# Mutational analysis of a minibinder against Cytophagales cytochrome c

The target was cytochrome c from Cytophagales, possibly a single domain of the protein.

Target sequence: MKNFKPTLLILVIFLTSCGTSPKKTADEKPVDRRTEIRLTQYMVQGKVLYQTYCSNCHQADGTGLGKLYPPLAGSDYLMADLKEVACLIKNGKTGEIMVNGVSYNQMMPANTHLTPIEIAEIVTYISNSWGNEAGISATRDVTQWLKNCDQAEN

Starting minibinder sequence: NKEIIKILKIIIEILSYQQERLEQRLEEEQEKGGNTKKQKQLEKELQIVMKIRGILQMIKMALA

Co-folded model of the target and the binder:
């Protein structure tokens, strides 16, 4: 009779431990793991910002609209120079550009209210969506790019 | 809705500043060798700030 209580206690412990195994991915990896977490977070935030500020013209799937708004999906212009893209998001763009061999001459309005982190998140989203792959555009890098939009390296 | 959007813009700006600071501090901790309790705390705080900021952006978009 007295030995039954320890058995019941063990059963209770098993029941409580079974339901609390959250399946965290291994987060003990040093730099690469943390970079992947930040990339994922930028992709989520960048999607919201893209839907807010960009998708009316470039469309939700990044395909643009005819000859009026260029595609971002598979865009050679986008992937060639992310600094230039960050700058044109902030400051706007006028004049003719070539995207995948097609000429576009529609004005893109400025977004001067966007902060460097918001622009970094948008650039990360569009450069890693729809088959594009560039990795994270870190806010520290984008902040420096935006200070030098008139200059490539100087 | 205009007043609510103005308030959301201010809060989002504050959260964007906090996110930038947390990212900078996290990079500094990673350069010190990484994998510290301070680094894990900064990661948690960053995730919270980013999630809240994302929700507020979605609300602002719905009101615009």
């Amino acid at each position: 009779m007295k030995n039954f209580k320890p058995t019941l206690l063990i059963l209770v412990i098993f029941l409580t431990s079974c339901g609390t195994s959250p399946k965290k991915t291994a987060d003990e990896k040093p730099v690469d793991r943390r970079t992947e977490i930040r990339l994922t977070q930028y992709m989520v935030q960048g999607k919201v910002l893209y839907q807010t500020y960009c998708s009316n013209c470039h469309q939700a799937d990044g395909t643009g609209l005819g000859k009026l708004y260029p595609p971002l999906a598979g865009s050679d212009y986008l992937m060639a120079d992310l600094k230039e893209v960050a700058c044109l998001i902030k400051n706007g763009k006028t004049g003719e550009i070539m995207v995948n061999g097609v000429s576009y001459n529609q004005m893109m309005p400025a977004n001067t209210h966007l902060t460097p982190i918001e622009i970094a998140e948008i650039v990360t989203y569009i450069s890693n969506s729809w088959g594009n792959e560039a990795g994270i555009s870190a806010t520290r890098d984008v902040t420096q790019w935006l200070k030098n939009c008139d200059q490539a390296e100087n | 809705n205009k007043e609510i959007i103005k308030i959301l813009k201010i809060i989002i700006e504050i959260l964007s500043y906090q996110q930038e600071r947390l990212e900078q501090r996290l990079e500094e901790e990673q350069e010190k060798g990484g994998n510290t309790k301070k680094q894990k705390q900064l990661e948690k705080e960053l995730q919270i700030v980013m999630k809240i900021r994302g929700i507020l952006q979605m609300i602002k978009m719905a009101l615009a």

All structures and outcomes were computed rather than measured, so every statement about binding is a prediction.

## 1. S16N/M50H/M61K

This variant replaced binder Ser16 in helix 1 and Met50 and Met61 in helix 2, none with defined contacts because the starting design could not be placed reliably on the target. The combination was computed to be unfavorable, and the starting design remained the current lead. The variant also lacked a reliable placement, leaving no contacts to explain the result.

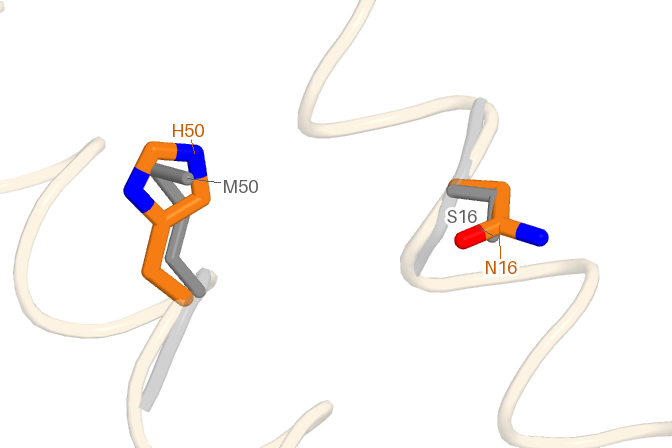
M50H and S16N, with the old binder overlaid on the new pose; close-ups show old side chains in gray, new ones in orange and target residues in blue, though none is near enough here. In every panel, a dashed line is a polar contact in that particular model; the text follows the consensus of the predictions, so the two can differ.

## 2. S16N/E27D

S16N was next paired with a shortening of binder Glu27, also in helix 1; neither original residue had assignable contacts. Computed to be favorable, this variant became the current lead. A defined pose emerged, with Asn16 against target Ile117 and Asp27 salt-bridged to target Arg140. Either contact may have helped to seat the helix.

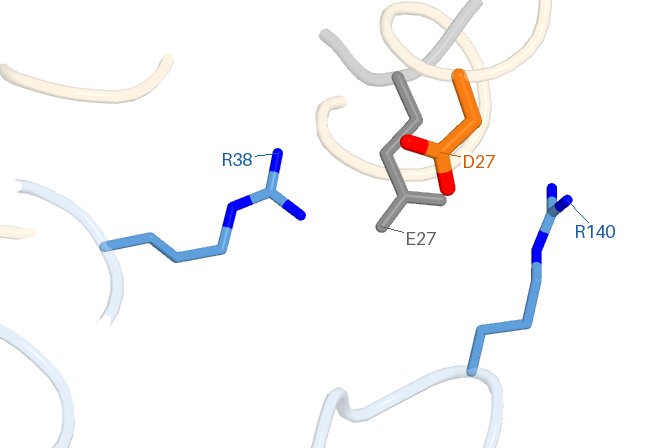
E27D beside target Arg38 and Arg140.

## 3. R53P/M61A

In helix 2, proline replaced binder Arg53, which formed a salt bridge with target Glu121, and alanine replaced Met61, which grazed target Val48, Gln51 and Thr52. The pair was computed to be strongly unfavorable and was discarded. No dependable pose remained. Proline removed the positive charge and probably distorted the helix, although M61A may also have contributed.

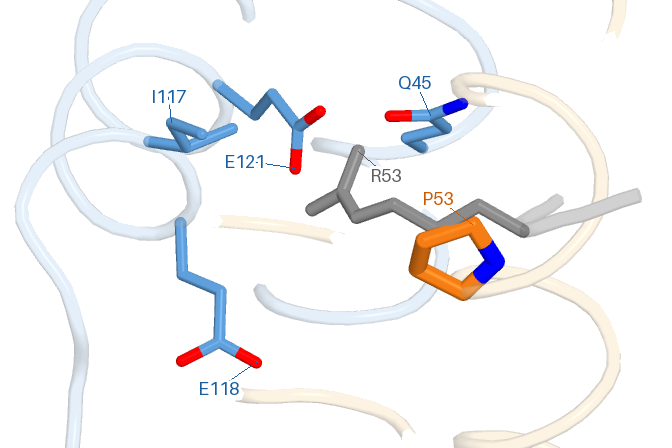
R53P with target Gln45, Ile117, Glu118 and Glu121.

## 4. E23R/D27E

This variant reversed the charge of binder Glu23, which lay against target Arg38 and hydrogen-bonded to target Tyr42, and lengthened Asp27, the partner of target Arg140. The computed effect was strongly unfavorable, so the current lead stood. The binder's placement became uncertain. Repulsion between the new arginine and target Arg38 was a plausible cause, though E23R was not tested alone.

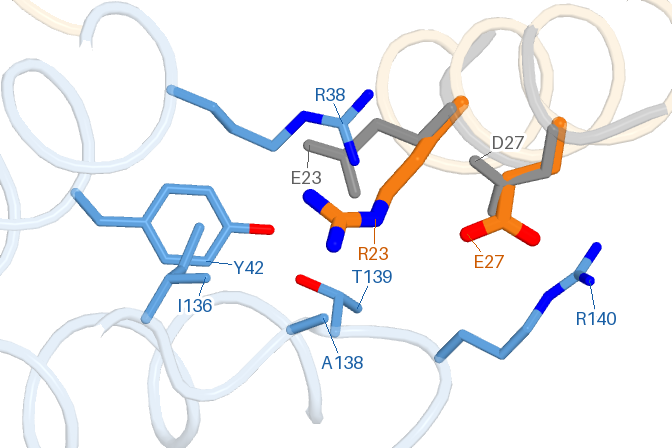
E23R/D27E overlaid on the earlier pose, near target Arg38, Tyr42, Thr139 and Arg140.

## 5. E20L/E23P

Leucine replaced binder Glu20, which contacted target Ile117 and Thr139 and hydrogen-bonded to the Ile117 backbone, while proline replaced Glu23 beside target Arg38 and Tyr42. These mutations were computed to be highly unfavorable and were not kept. The model yielded no credible complex. Both side chains lost their hydrogen-bonding groups, and proline may additionally have kinked helix 1.

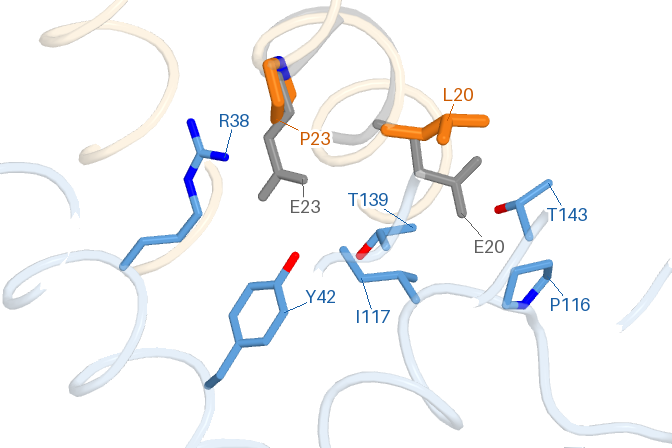
E20L/E23P on the earlier pose, with target Arg38, Tyr42, Ile117 and Thr139.

## 6. M50D/M61R

Charges were introduced at two binder methionines. Met50 rested on target Gln41 and Tyr42 and made a backbone hydrogen bond to target Gln45, while Met61 brushed target Val48, Gln51 and Thr52. The variant was computed to be unfavorable and was set aside. Its contacts could not be assigned. Partly burying an aspartate in place of nonpolar Met50 may have been costly, but the effect of Arg61 was not separable.

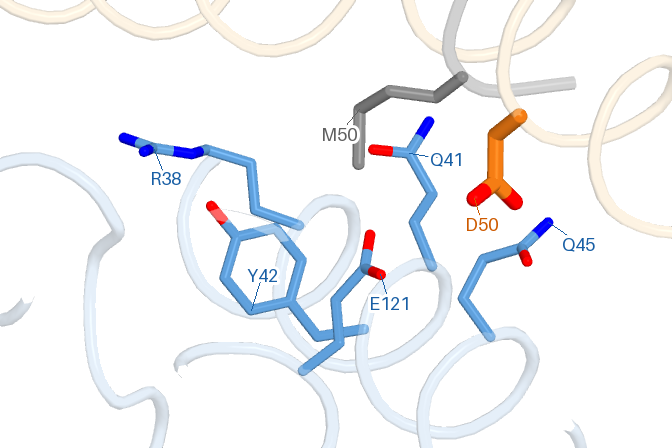
M50D among target Arg38, Gln41, Tyr42, Gln45 and Glu121.

## 7. G54V

Binder Gly54, in helix 2 and only marginally in contact with target Gln45, became valine. This single mutation was computed to be favorable and was carried forward. Val54 packed against target Val44 and Gln45, and binder Asn35 in the loop gained a hydrogen bond to target Arg34. The added nonpolar bulk probably filled space that glycine had left empty against the target helix.

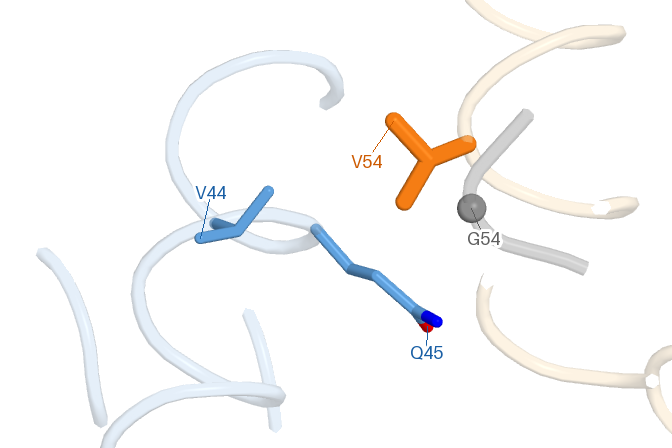
G54V opposite target Val44 and Gln45.

## 8. M50F/M61H

Aromatic rings replaced binder Met50, then contacting target Gln41, Tyr42 and Gln45, and Met61, which lay against target Gln51. Together they were computed to be strongly favorable, and both entered the current lead.

Phe50 settled against target Gln41 and Val44, and His61 hydrogen-bonded to target Thr52, while the bond from binder Asn35 to target Arg34 disappeared. Phenylalanine plausibly extended the nonpolar packing around target Val44, and histidine offered the threonine hydroxyl a polar partner. Their individual contributions were unresolved.

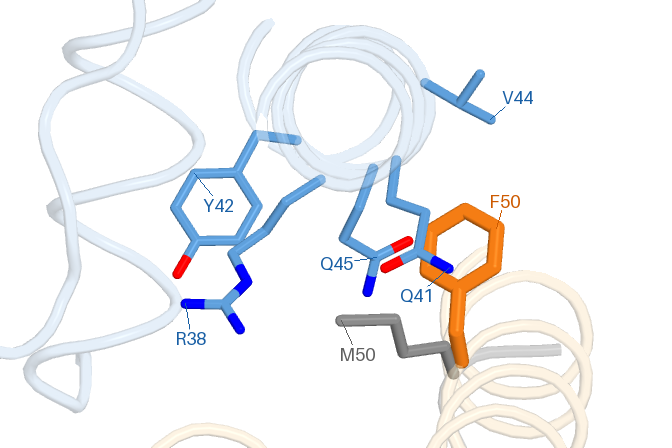
M50F with target Arg38, Gln41, Tyr42, Val44 and Gln45.

## 9. E20D/N35D/L46I

These mutations altered binder Glu20, which touched target Thr139 and bonded to the backbone of target Ile117, along with loop Asn35 and helix 2 Leu46, which skimmed target Arg34 and Gln41, respectively. The set was computed to be favorable and was retained.

Asp20 lost the hydrogen bond and kept only light contacts, Asp35 had no persistent partner, and Ile46 remained peripheral. Binder Asn16 and Tyr17, however, gained packing against target Thr115. A small adjustment of helix 1 may have helped; the mutated residues' own contacts did not explain the gain.

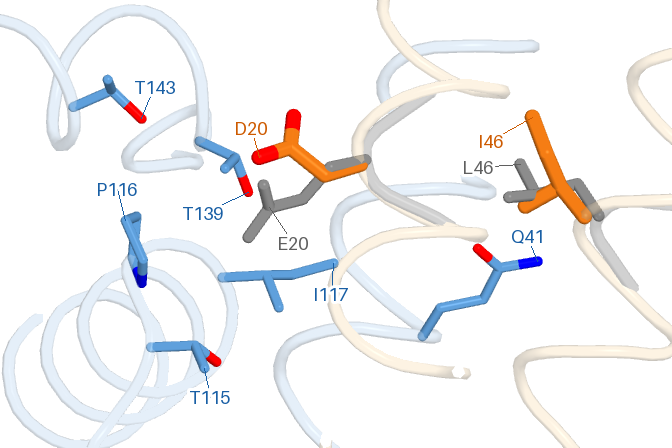
E20D and L46I near target Gln41, Thr115, Ile117 and Thr139.

## 10. D27E

Binder Asp27, now salt-bridged to both target Arg38 and Arg140, was lengthened to glutamate. The change was computed to be roughly neutral, and the current lead kept aspartate.

Glu27 paired only with Arg140, while binder Glu23 and Glu43 formed salt bridges with target Arg38 and binder Ile46 packed against it. Glu43 left target Arg34, and binder Gln47 lost its hydrogen bond to target Gln41. The gains and losses apparently balanced, suggesting that either acid suited position 27 in this background.

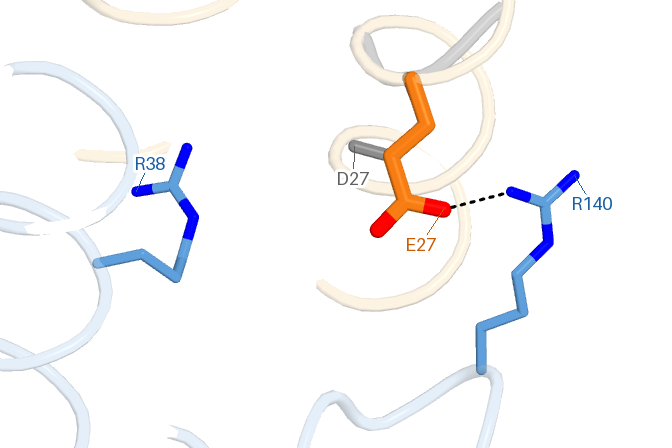
D27E beside target Arg38 and Arg140.

## 11. E13D/E43D

Two binder glutamates were shortened: Glu13 in helix 1, which lightly touched target Thr115, and Glu43 in helix 2, which formed a salt bridge with target Arg34. With an essentially neutral computed effect, the variant was not adopted.

Asp13 lay near the like-charged target Glu118, and Asp43 touched Arg34 without a salt bridge. Binder Gln39 lost its packing against Arg34, and binder Gln47 its bond to target Gln41. New hydrogen bonds, from binder Lys9 to the target His113 backbone and from binder Gln30 to Arg34, may have compensated.

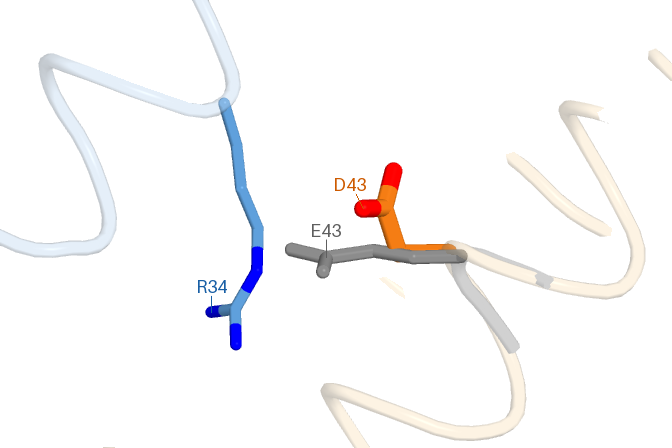
E43D next to target Arg34.

## 12. I12V/D27L/E31Q

In helix 1, this variant trimmed binder Ile12, which grazed target Glu118, and neutralized Asp27 and Glu31. Both acids paired with target Arg140, and Asp27 also with target Arg38. The result was computed to be strongly unfavorable, leaving the current lead unchanged.

The binder adopted a different pose, with Leu27 against target Pro30 and Arg34, Val12 just reaching target Ile117, and Gln31 without a stable contact. Loss of the acids probably released helix 1 from Arg140, although no mutation was isolated.

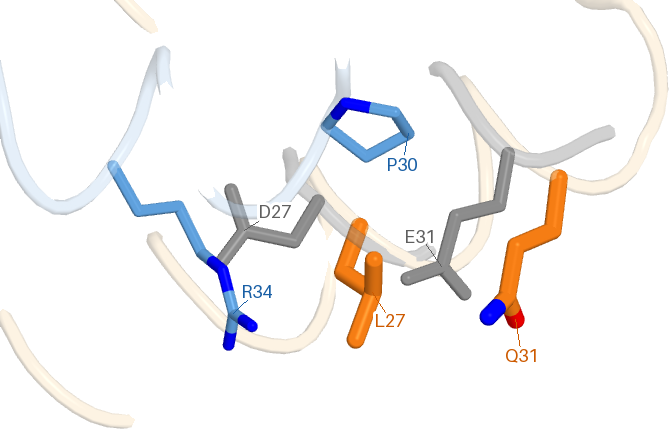
D27L and E31Q with target Pro30 and Arg34, the old binder overlaid on the new pose.

## 13. E23V/D27N

Valine replaced binder Glu23, which contacted target Arg38 and hydrogen-bonded to target Tyr42, and asparagine replaced Asp27, the partner of target Arg38 and Arg140. This pair was computed to be markedly unfavorable and was dropped. No reliable arrangement was found. Asparagine preserves the size of aspartate but not its charge, and removing two acids beside the target arginines likely weakened the predicted attraction.

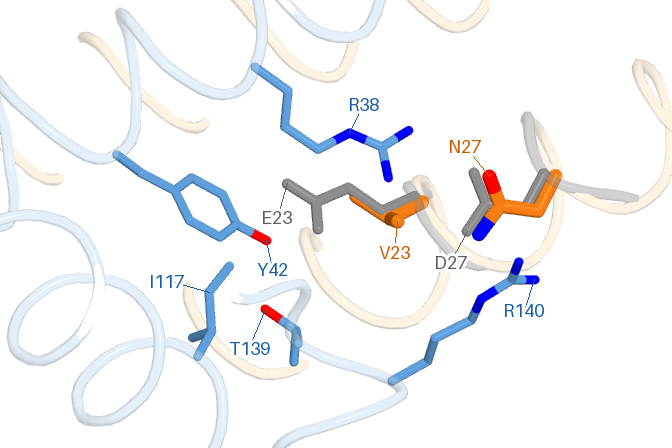
E23V/D27N on the earlier pose, with target Arg38, Tyr42 and Arg140.

## 14. D20Y/E43K/F50L

This variant enlarged binder Asp20, loosely touching target Ile117 and Thr139; reversed the charge of Glu43, paired with target Arg34; and removed the ring of Phe50, which covered target Gln41 and Val44. It was computed to be strongly unfavorable and was not retained. The pose was no longer well defined. Crowding by tyrosine, repulsion between lysine and Arg34, and reduced packing by leucine were all possible causes.

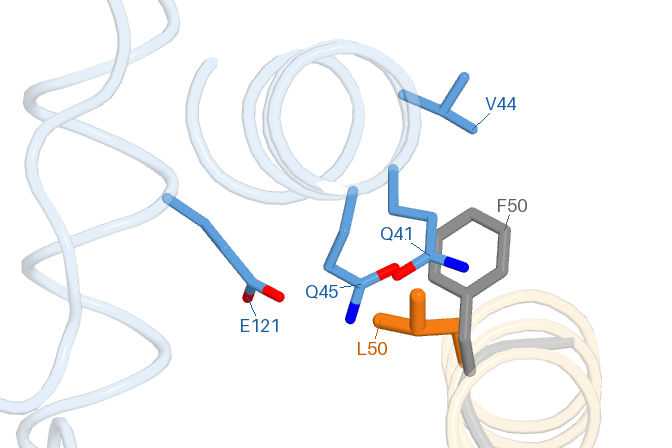
F50L on the earlier pose, near target Gln41, Val44, Gln45 and Glu121.

## 15. N16D/Q39M/K44R

Before these mutations, binder Asn16 hydrogen-bonded to target Thr115 and Glu118 and packed against both and target Ile117. In helix 2, binder Gln39 hydrogen-bonded to target Arg34, whereas Lys44 had no lasting contact. The combination was computed to be favorable and became the current lead.

Asp16 kept the packing and the Thr115 bond but placed its charge near the acidic Glu118. Met39 lay against Arg34 without a hydrogen bond, and Arg44 remained unengaged. Binder Gln57 exchanged packing against target Val48 for a hydrogen bond to Glu118, and binder His61 gained contact with target Gln51. These indirect changes may have mattered, since the mutated sites offered no clear explanation.

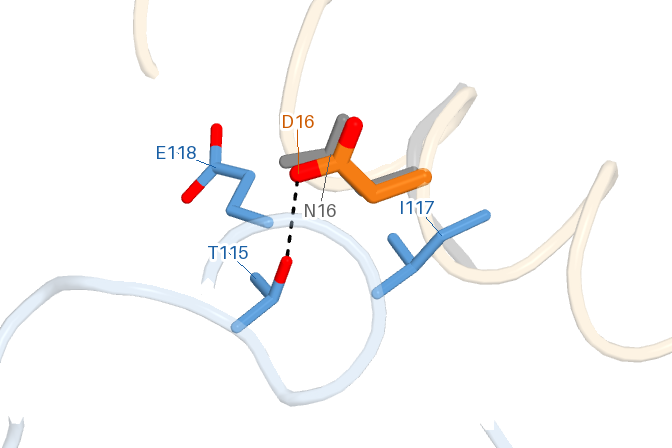
N16D with target Thr115, Ile117 and Glu118.

## 16. D27N/E43A

One acid was removed from each binder helix: Asp27, salt-bridged to target Arg38 and Arg140, and Glu43, salt-bridged to target Arg34. The computed outcome was strongly unfavorable, and the current lead was kept. The variant could not be positioned with confidence, probably because neither new side chain could form a salt bridge with these arginines.

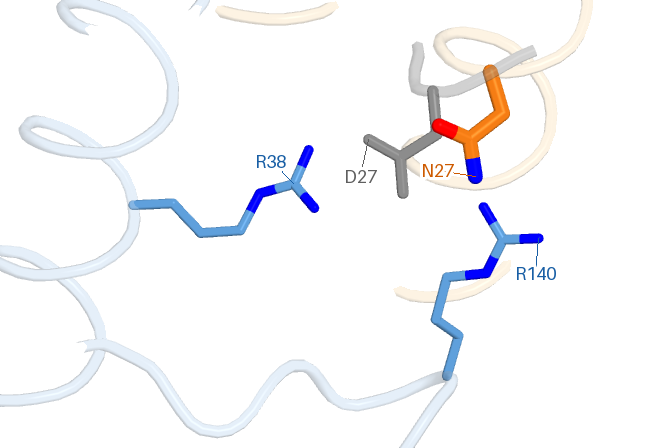
D27N on the earlier pose, beside target Arg38 and Arg140.

## Final design and predicted preferences

Variant 15 was the best design overall and was computed to be far more favorable than the start. It carried S16D/E20D/E27D/N35D/Q39M/K44R/L46I/M50F/G54V/M61H.

Final sequence: NKEIIKILKIIIEILDYQQDRLEQRLDEEQEKGGDTKKMKQLEREIQIVFKIRVILQMIKHALA

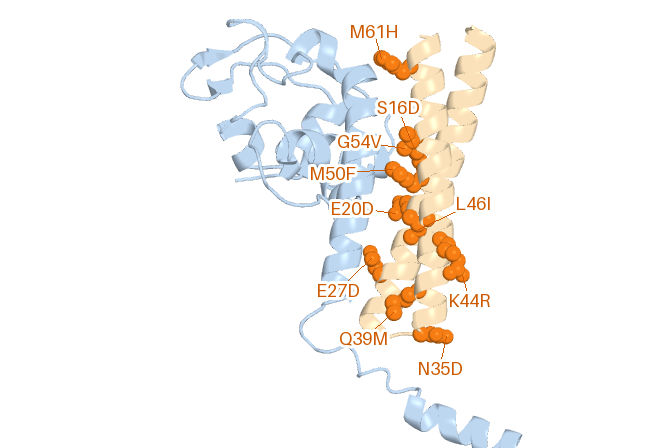
The whole final complex, with the target pale blue, the binder pale orange and side chains differing from the start as orange spheres.

The predictions favored an acidic binder surface facing target Arg34, Arg38 and Arg140. Binder Asp27, Glu31 and Glu43 supplied the salt bridges, and Glu23 hydrogen-bonded to target Tyr42. Either acid was tolerated at positions 27 and 43. A small polar residue at binder position 16, asparagine or aspartate, fitted against target Thr115 and Ile117.

Along helix 2, the models favored nonpolar packing around target Val44, provided by binder Val54, the only gain traced to a single mutation, and Phe50. Polar contacts lay alongside, with binder Arg53 paired to target Glu121, Gln57 to target Glu118 and His61 to target Thr52.

The predictions argued against neutralizing or reversing the arginine-facing acids, placing proline within either helix, and using aspartate or leucine at binder position 50, although each of these cautions rested on variants with several mutations.